# Substitutions in a minibinder against MraZ

MraZ is a bacterial transcriptional regulator. The site considered here combines helices, strands and loops, with aromatic and aliphatic side chains lying among charged ones.

Target sequence: MFIGEYQHSLDSKNRIIVPSKLREGLGEKFIISKGLDGCLYAYPIDEWQKFEEKLKNLPLTNRDARAFVRFFVAGATEVETDKQGRGLIPANLREYAGIEKEIVTIGALNKVEIWSKEKWESYNESDIDFDSIADKMGDLGI

The starting binder has 73 residues in four helices: MNEELKNMALRVAEEAYENDEDLAYEIALMIAESILTPGQLRRMFRIIRRSGRDPAETLMEILEEVLERMESQ

Folding the sequences together gives this model.
């Protein structure tokens, strides 16, 4: 289980230094893929295998299902870390996430999220009126 | 904001629900985690628990409303 927020930077070789509290859970090898909101997801190998197996059960005759699977799988890559927990983030994934140097790493229970610091700060400025949504759900008997 | 991707993901969850309720829930939860703060997520789980309804179906209904409001802003 991954928890916490860690603000740090890539090194000069575009490697993430995995926060020490997350290293045991991620392992020496993990899968990094695109995330839904312009971030990256990092999965332990076993969590990725579970997710991938479930994706295979989607009805691939459906266009949306194919696009969804392609979104996660086409850019997914294995990252191997060294003794200091450093692993290279590939250029295509850095471009997708807008990552240059400053990053925020987030524990998200079964996976880790990696954000550019700029996008993370912008994301937290979103104004979703969840109280109004909760009220509407109450009106619907929820 | 990648709202089209999230709406596509919600449609995938709704389709998956017919044959794999656990997968539908996992996809819906992934969408929720991409939009909501930790505090909002806790309130969402409380709503789902208090409803007494199927968790995946309830979560997808909540997400339909969330995404609709994000589009109208």
């Amino acid at each position: 289980m991954f928890i916490g927020e860690y603000q740090h930077s890539l090194d000069s070789k575009n490697r993430i230094i995995v926060p020490s509290k997350l290293r045991e859970g991620l392992g020496e090898k993990f899968i990094i893929s695109k995330g839904l909101d312009g971030c990256l997801y990092a999965y332990p190998i076993d969590e990725w295998q579970k997710f991938e197996e479930k994706l295979k059960n989607l009805p691939l005759t459906n266009r949306d299902a194919r696009a969804f699977v392609r979104f996660f799988v086409a850019g997914a890559t294995e990252v191997e870390t060294d003794k200091q927990g450093r692993g290279l983030i590939p250029a295509n994934l850095r471009e997708y996430a807008g990552i240059e140097k400053e990053i925020v790493t987030i524990g998200a229970l079964n996976k880790v999220e990696i954000w550019s610091k700029e996008k993370w700060e912008s994301y937290n400025e979103s104004d979703i009126d969840f109280d109004s949504i909760a009220d509407k759900m109450g009106d619907l008997g929820i | 904001m990648n709202e089209e991707l999230k709406n596509m993901a919600l449609r995938v969850a709704e389709e998956a629900y017919e044959n794999d309720e656990d997968l539908a829930y996992e996809i819906a939860l992934m969408i929720a985690e991409s939009i909501l703060t930790p505090g909002q997520l806790r309130r969402m789980f409380r709503i789902i628990r208090r409803s007494g309804r199927d968790p995946a179906e309830t979560l997808m209904e909540i997400l339909e409303e969330v995404l609709e409001r994000m589009e109208s802003q």

All structures and binding effects described here are computed, and none has been measured. Each variant is made from the best design so far, called the reference, and compared with it. Substitutions are always in the binder.

## Leu23 to Phe

Changing Leu23 to Phe in helix 2 is predicted to improve binding greatly. Leucine contacts target Lys54 and Leu58, while the larger ring also reaches Phe51 and Leu55, probably filling this hydrophobic patch more completely. Target Lys54 also switches its salt bridge from binder Glu26 to Asp20. This variant becomes the reference.

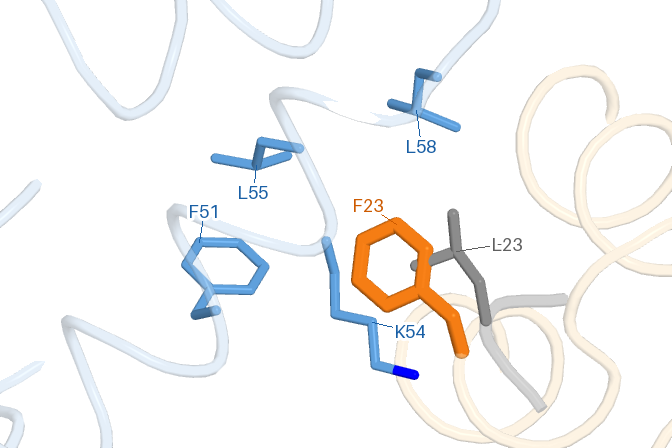
Leu23 to Phe, with the old side chain gray, the new one orange, and target Phe51, Lys54, Leu55 and Leu58 blue. In every panel, a dashed line is a polar contact in that particular model; a bond that most other predictions lack is treated as absent in the text.

## Val12 to Tyr and Val66 to Trp

Together, Val12 to Tyr and Val66 to Trp severely impair predicted binding. Val12 in helix 1 sits against target Leu58, Asp64 and Phe68, and Val66 in helix 4 meets target Ile133. The aromatic replacements may be too bulky, but the variant cannot be placed reliably on the target, and neither substitution can be singled out.

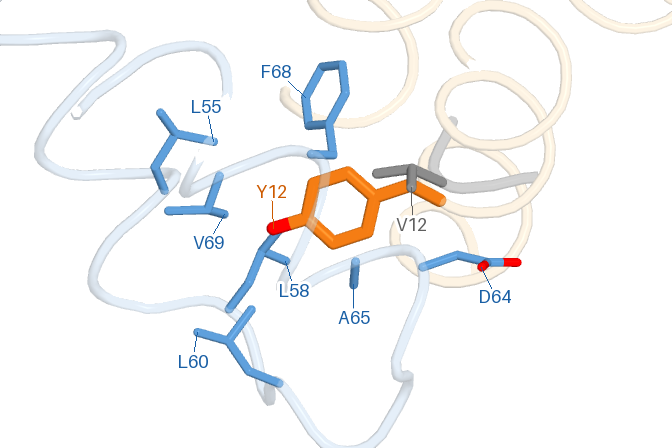
Val12 to Tyr among target residues including Leu58, Asp64 and Phe68.

## Val12 to Gln and Arg46 to Ile

Predicted binding is greatly impaired by Val12 to Gln with Arg46 to Ile. Glutamine keeps target Phe68 and reaches Ala65 but gives up Leu58 and Asp64, while binder Glu15 loses target Pro59. Position 46 in helix 3 has no consistent target contact either way, so the likelier cause is a polar amide where valine suited a largely nonpolar site.

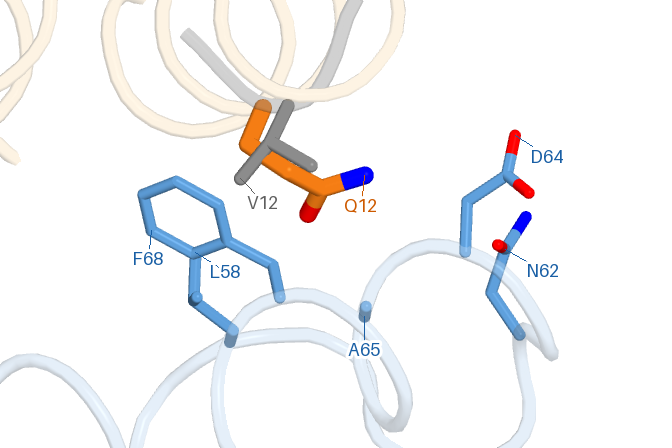
Val12 to Gln beside target Leu58, Asp64, Ala65 and Phe68.

## Asp20 to Thr and Leu36 to Phe

The loop substitutions Asp20 to Thr and Leu36 to Phe are predicted to impair binding. Threonine cannot keep the salt bridge to target Lys54, which returns to binder Glu26. Phe36 retains contact with target Phe130 and adds a backbone hydrogen bond to Tyr123. However, binder Gln40 loses its hydrogen bond to the target Ile128 backbone, and binder Glu65 its salt bridge to target Lys136. These polar losses may outweigh the gains, with either substitution potentially responsible.

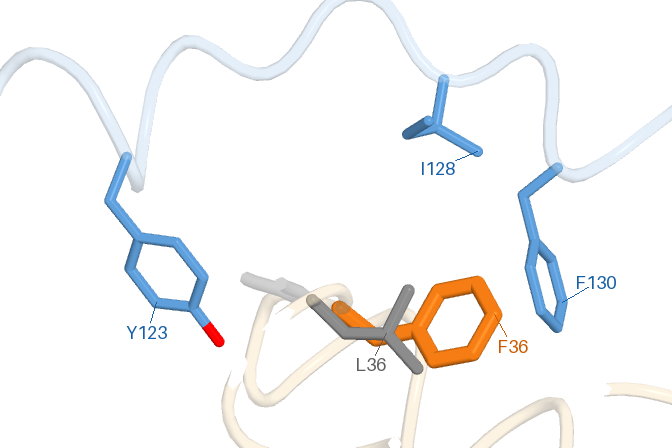
Binder Leu36 to Phe with target Tyr123, Ile128 and Phe130.

## Ser34 to Leu

Ser34 to Leu, in helix 2, sharply impairs computed binding. Serine rests against target Asp37. Leucine additionally reaches target Leu36 and Trp115 and makes a backbone hydrogen bond to Tyr123. The added contacts do not explain the result, although crowding near the charged aspartate is one possibility.

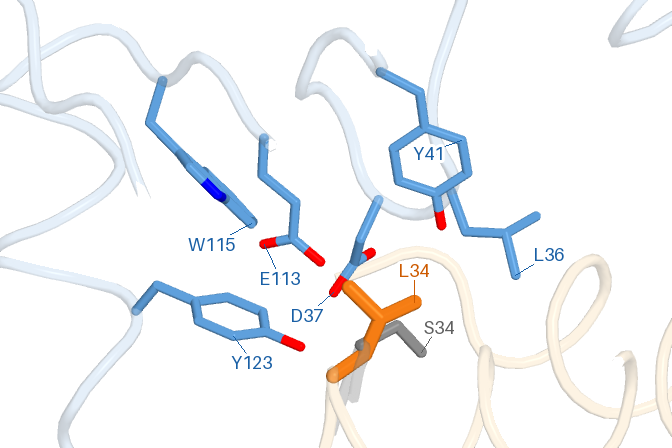
Ser34 to Leu near target Leu36, Asp37, Trp115 and Tyr123.

## Arg11 to His and Glu65 to Ala

Combining Arg11 to His with Glu65 to Ala is expected to impair binding. In helix 1, arginine's salt bridge to target Asp64 becomes a hydrogen bond from a shorter, usually neutral histidine. In helix 4, alanine loses glutamate's salt bridge to target Lys136 and only grazes Ile133 and Met137. Either lost charge pair could matter. The reference still carries Phe23 as its only substitution.

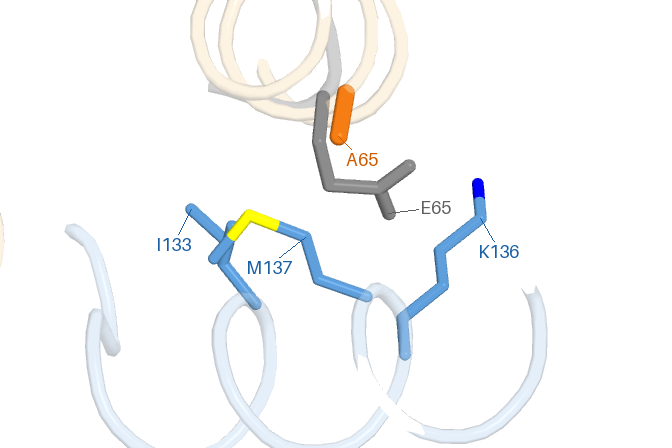
Glu65 to Ala opposite target Ile133, Lys136 and Met137.

## Met1 to His and Ala9 to Ser

Met1 to His with Ala9 to Ser is predicted to improve binding. The terminal methionine only brushes target Asp37, and histidine finds no lasting partner. Ser9 in helix 1 lies against target Phe68 just as alanine does, while binder Ser34 gains contact with target Leu36. These small differences do not clearly explain the gain or show which substitution supplies it. Both enter the reference.

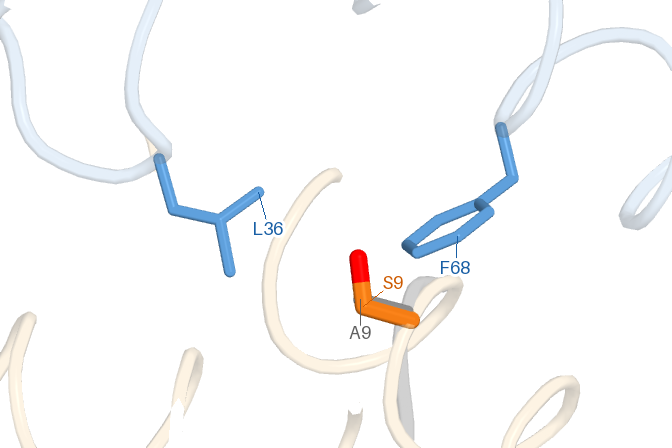
Ala9 to Ser beside target Leu36 and Phe68.

## Phe23 to Leu and Pro38 to Arg

With Phe23 to Leu and Pro38 to Arg, modelled binding is greatly impaired. Leu23 loses target Phe51, and target Lys54 again trades binder Asp20 for Glu26. In helix 3, Pro38 skims target Asn124, whereas arginine makes only glancing contacts with residues such as target Ile106 and Trp120. The result fits the earlier benefit of the ring at position 23, though replacing proline may contribute.

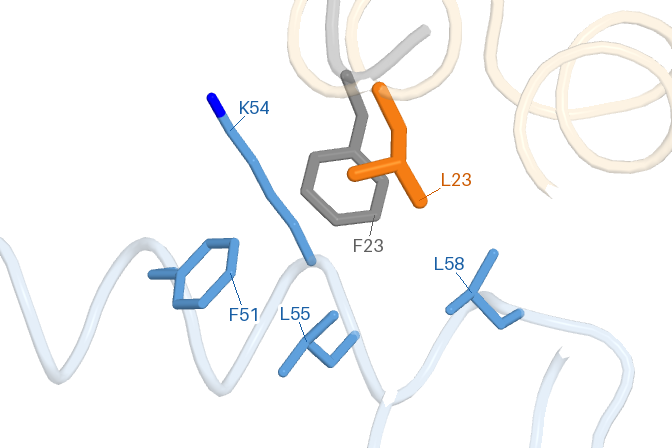
Phe23 to Leu with target Phe51, Lys54, Leu55 and Leu58.

## Asn2 to Asp

Asn2 to Asp leaves predicted binding about the same. Either side chain makes only marginal contact with target Asp37, so the new negative charge near the binder's N terminus probably stays exposed to water. Binder Ser34 loses target Leu36 without evident cost. The reference keeps Asn2.

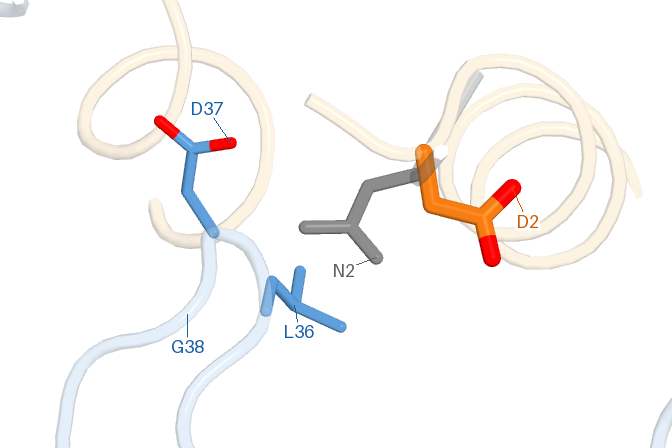
Asn2 to Asp near target Leu36, Asp37 and Gly38.

## Ser34 to Ala

Little change in binding is predicted for Ser34 to Ala. Serine touches target Leu36 and Asp37, and alanine keeps only the leucine. The hydroxyl seems dispensable, and comparison with Leu34 suggests that small size matters more here. Serine stays in the reference.

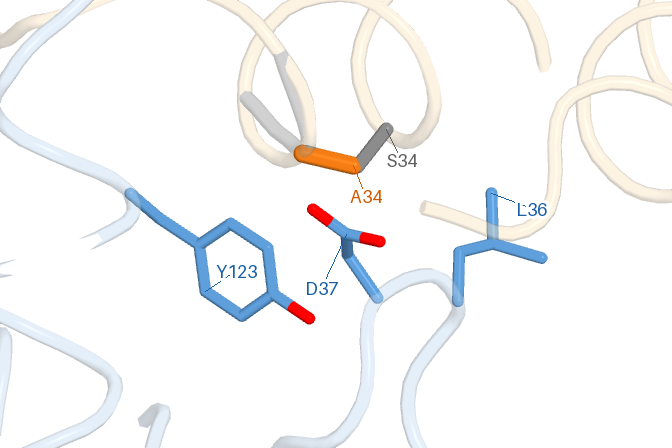
Ser34 to Ala with target Leu36, Asp37 and Tyr123.

## Leu5 to Val and Ala32 to Ser

Pairing Leu5 to Val with Ala32 to Ser impairs predicted binding. Leu5 in helix 1 spans target Leu36 and Phe71, but the shorter valine reaches only Phe71. In helix 2, Ser32 loses alanine's faint contact with target Tyr123. Reduced hydrophobic coverage is a plausible cause, though both replacements also tend to form helices less readily.

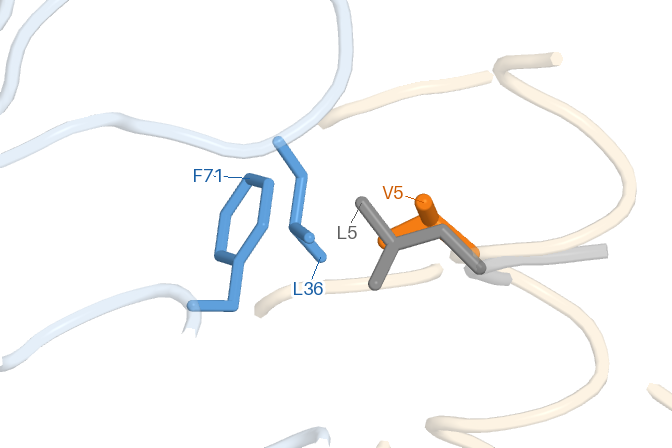
Leu5 to Val beside target Leu36 and Phe71.

## Glu61 to Asp and Glu65 to Ala

Glu61 to Asp and Glu65 to Ala, both in helix 4, leave computed binding essentially unchanged. Asp61 no longer reaches target Ile142, while Ala65 gives up the salt bridge to target Lys136 and most contact with Ile133 and Met137. These interactions appear expendable, which points toward His11 as the problem in the earlier Ala65 variant, although the backgrounds differ. Neither substitution is kept.

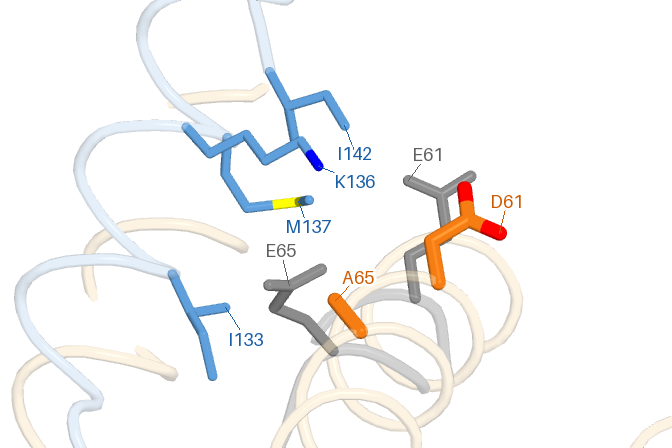
Glu61 to Asp and Glu65 to Ala with target Ile133, Lys136, Met137 and Ile142.

## Ile27 to Phe and Gln73 to Asn

Ile27 to Phe plus Gln73 to Asn is predicted to impair binding severely. Ile27 in helix 2 meets target Phe68, whereas the terminal Gln73 hardly reaches target Asp127. Overfilling the space around position 27 seems the likelier cause, but no dependable model of this complex is available to confirm it.

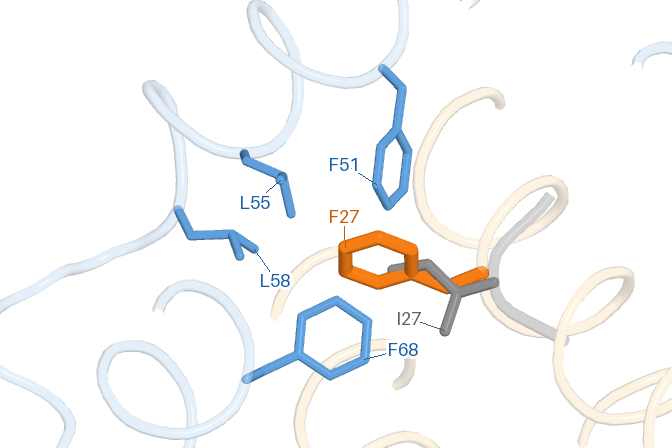
Ile27 to Phe among target Phe51, Leu55, Leu58 and Phe68.

## Ile47 to Val and Ser51 to Ile

In helix 3, Ile47 to Val with Ser51 to Ile greatly impairs modelled binding. In the reference, Ile47 covers target Phe130 and Ala134, and Ser51 adjoins target Ile142. Valine might leave a gap, or the new isoleucine might crowd its neighbours. The variant's placement is too uncertain to tell.

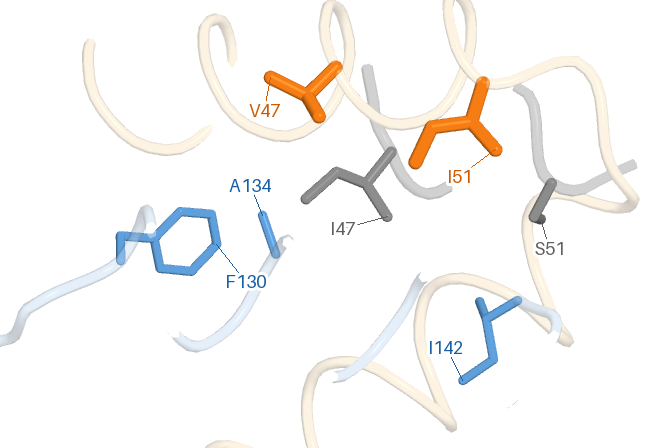
Ile47 to Val and Ser51 to Ile, overlaid on the reference pose, with target Phe130, Ala134 and Ile142.

## Arg69 to Gln

Predicted binding holds steady with Arg69 to Gln in helix 4. Arginine hydrogen bonds to target Ser132 and touches Ile133. Glutamine instead lies against target Ile128 and Asp129, bonding to the latter's backbone. Binder Ile35 and Leu36 gain target Ile128, while binder Met44 and Ile62 lose target Phe130. The exchange appears roughly even, and the reference is unchanged.

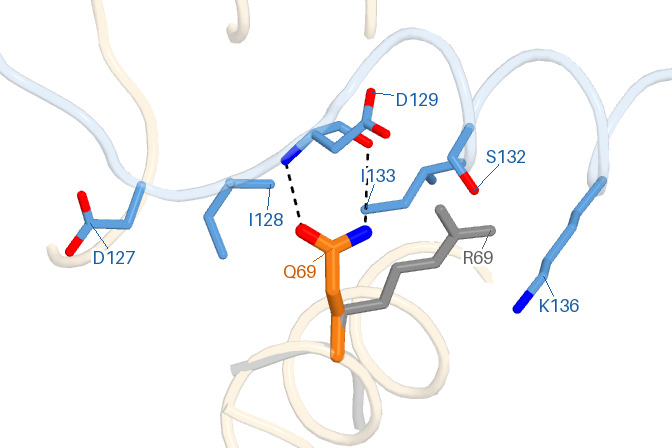
Arg69 to Gln near target Ile128, Asp129, Ser132 and Ile133.

## Met8 to Glu and Arg53 to Trp

Met8 to Glu together with Arg53 to Trp is expected to impair binding heavily. Met8 in helix 1 lies against target Asp64, Ala67 and Phe68, while loop residue Arg53 just brushes target Ile142. Glutamate would put a negative charge on a nonpolar surface beside an aspartate. That is a plausible penalty, but the variant has no trustworthy bound arrangement, and tryptophan may also contribute.

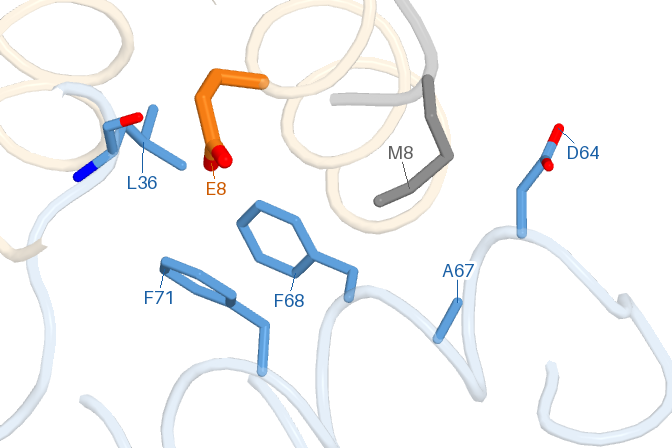
Met8 to Glu, overlaid on the reference pose, near target Asp64, Ala67, Phe68 and Phe71.

## Glu15 to Leu and Arg69 to Gln

Glu15 to Leu combined with Arg69 to Gln improves predicted binding. Leu15 in helix 1 keeps glutamate's contact with target Pro59 and adds Asn62. Gln69 again shifts to target Ile128 and Asp129, and binder Gln40 gains a hydrogen bond to target Ser126. Since Gln69 alone makes little difference to the same reference, Leu15 probably supplies the gain, alone or in concert with it. A nonpolar side chain should suit the proline ring better than a carboxylate. Both substitutions are kept.

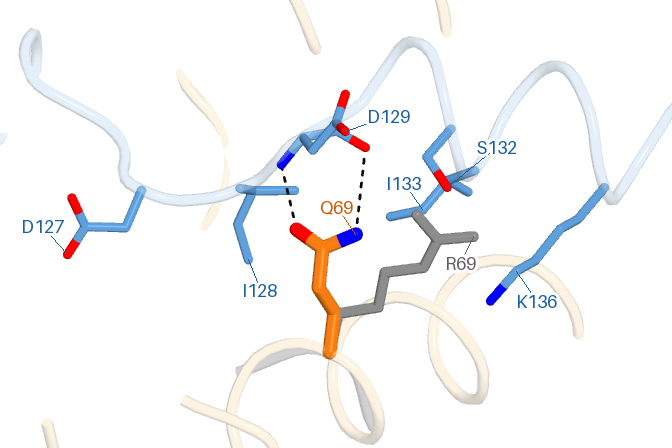
Arg69 to Gln with target Ile128, Asp129, Ser132 and Lys136.

## The final design

The best design carries His1, Ser9, Leu15, Phe23 and Gln69, and is predicted to bind far better than the start: HNEELKNMSLRVAELAYENDEDFAYEIALMIAESILTPGQLRRMFRIIRRSGRDPAETLMEILEEVLEQMESQ

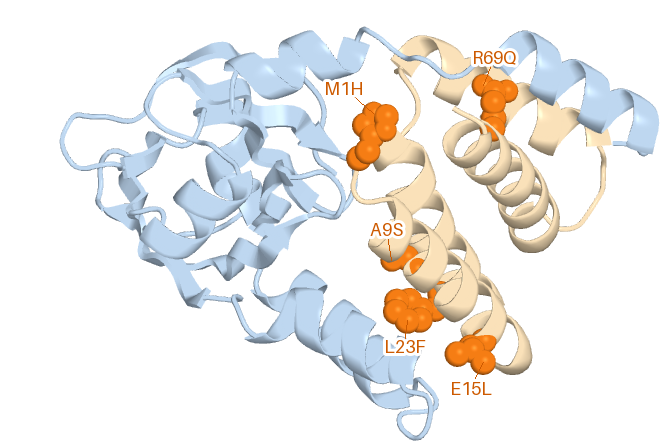
The final complex, with the target pale blue, the binder pale orange and side chains that differ from the start as orange spheres.

## What MraZ wants from a binder

The predictions favor closely fitted hydrophobic side chains on helices 1 and 2. The clearest case is binder Phe23 against target Phe51, Lys54, Leu55 and Leu58, followed by binder Leu15 beside target Pro59. Paired substitutions suggest keeping binder Met8, Val12 and Ile27 around target Phe68, binder Leu5 against target Leu36 and Phe71, and binder Ile47 on the separate patch at target Phe130.

Among charged residues, the predictions tentatively favor binder Arg11 opposite target Asp64 and binder Asp20 opposite target Lys54. Binder positions 2, 61, 65 and 69 appear more forgiving.

Binder position 34 is best kept small, as serine or alanine. The predictions argue against leucine there and, less directly, against glutamine or tyrosine at 12, an aromatic ring at 27 and a negative charge at 8.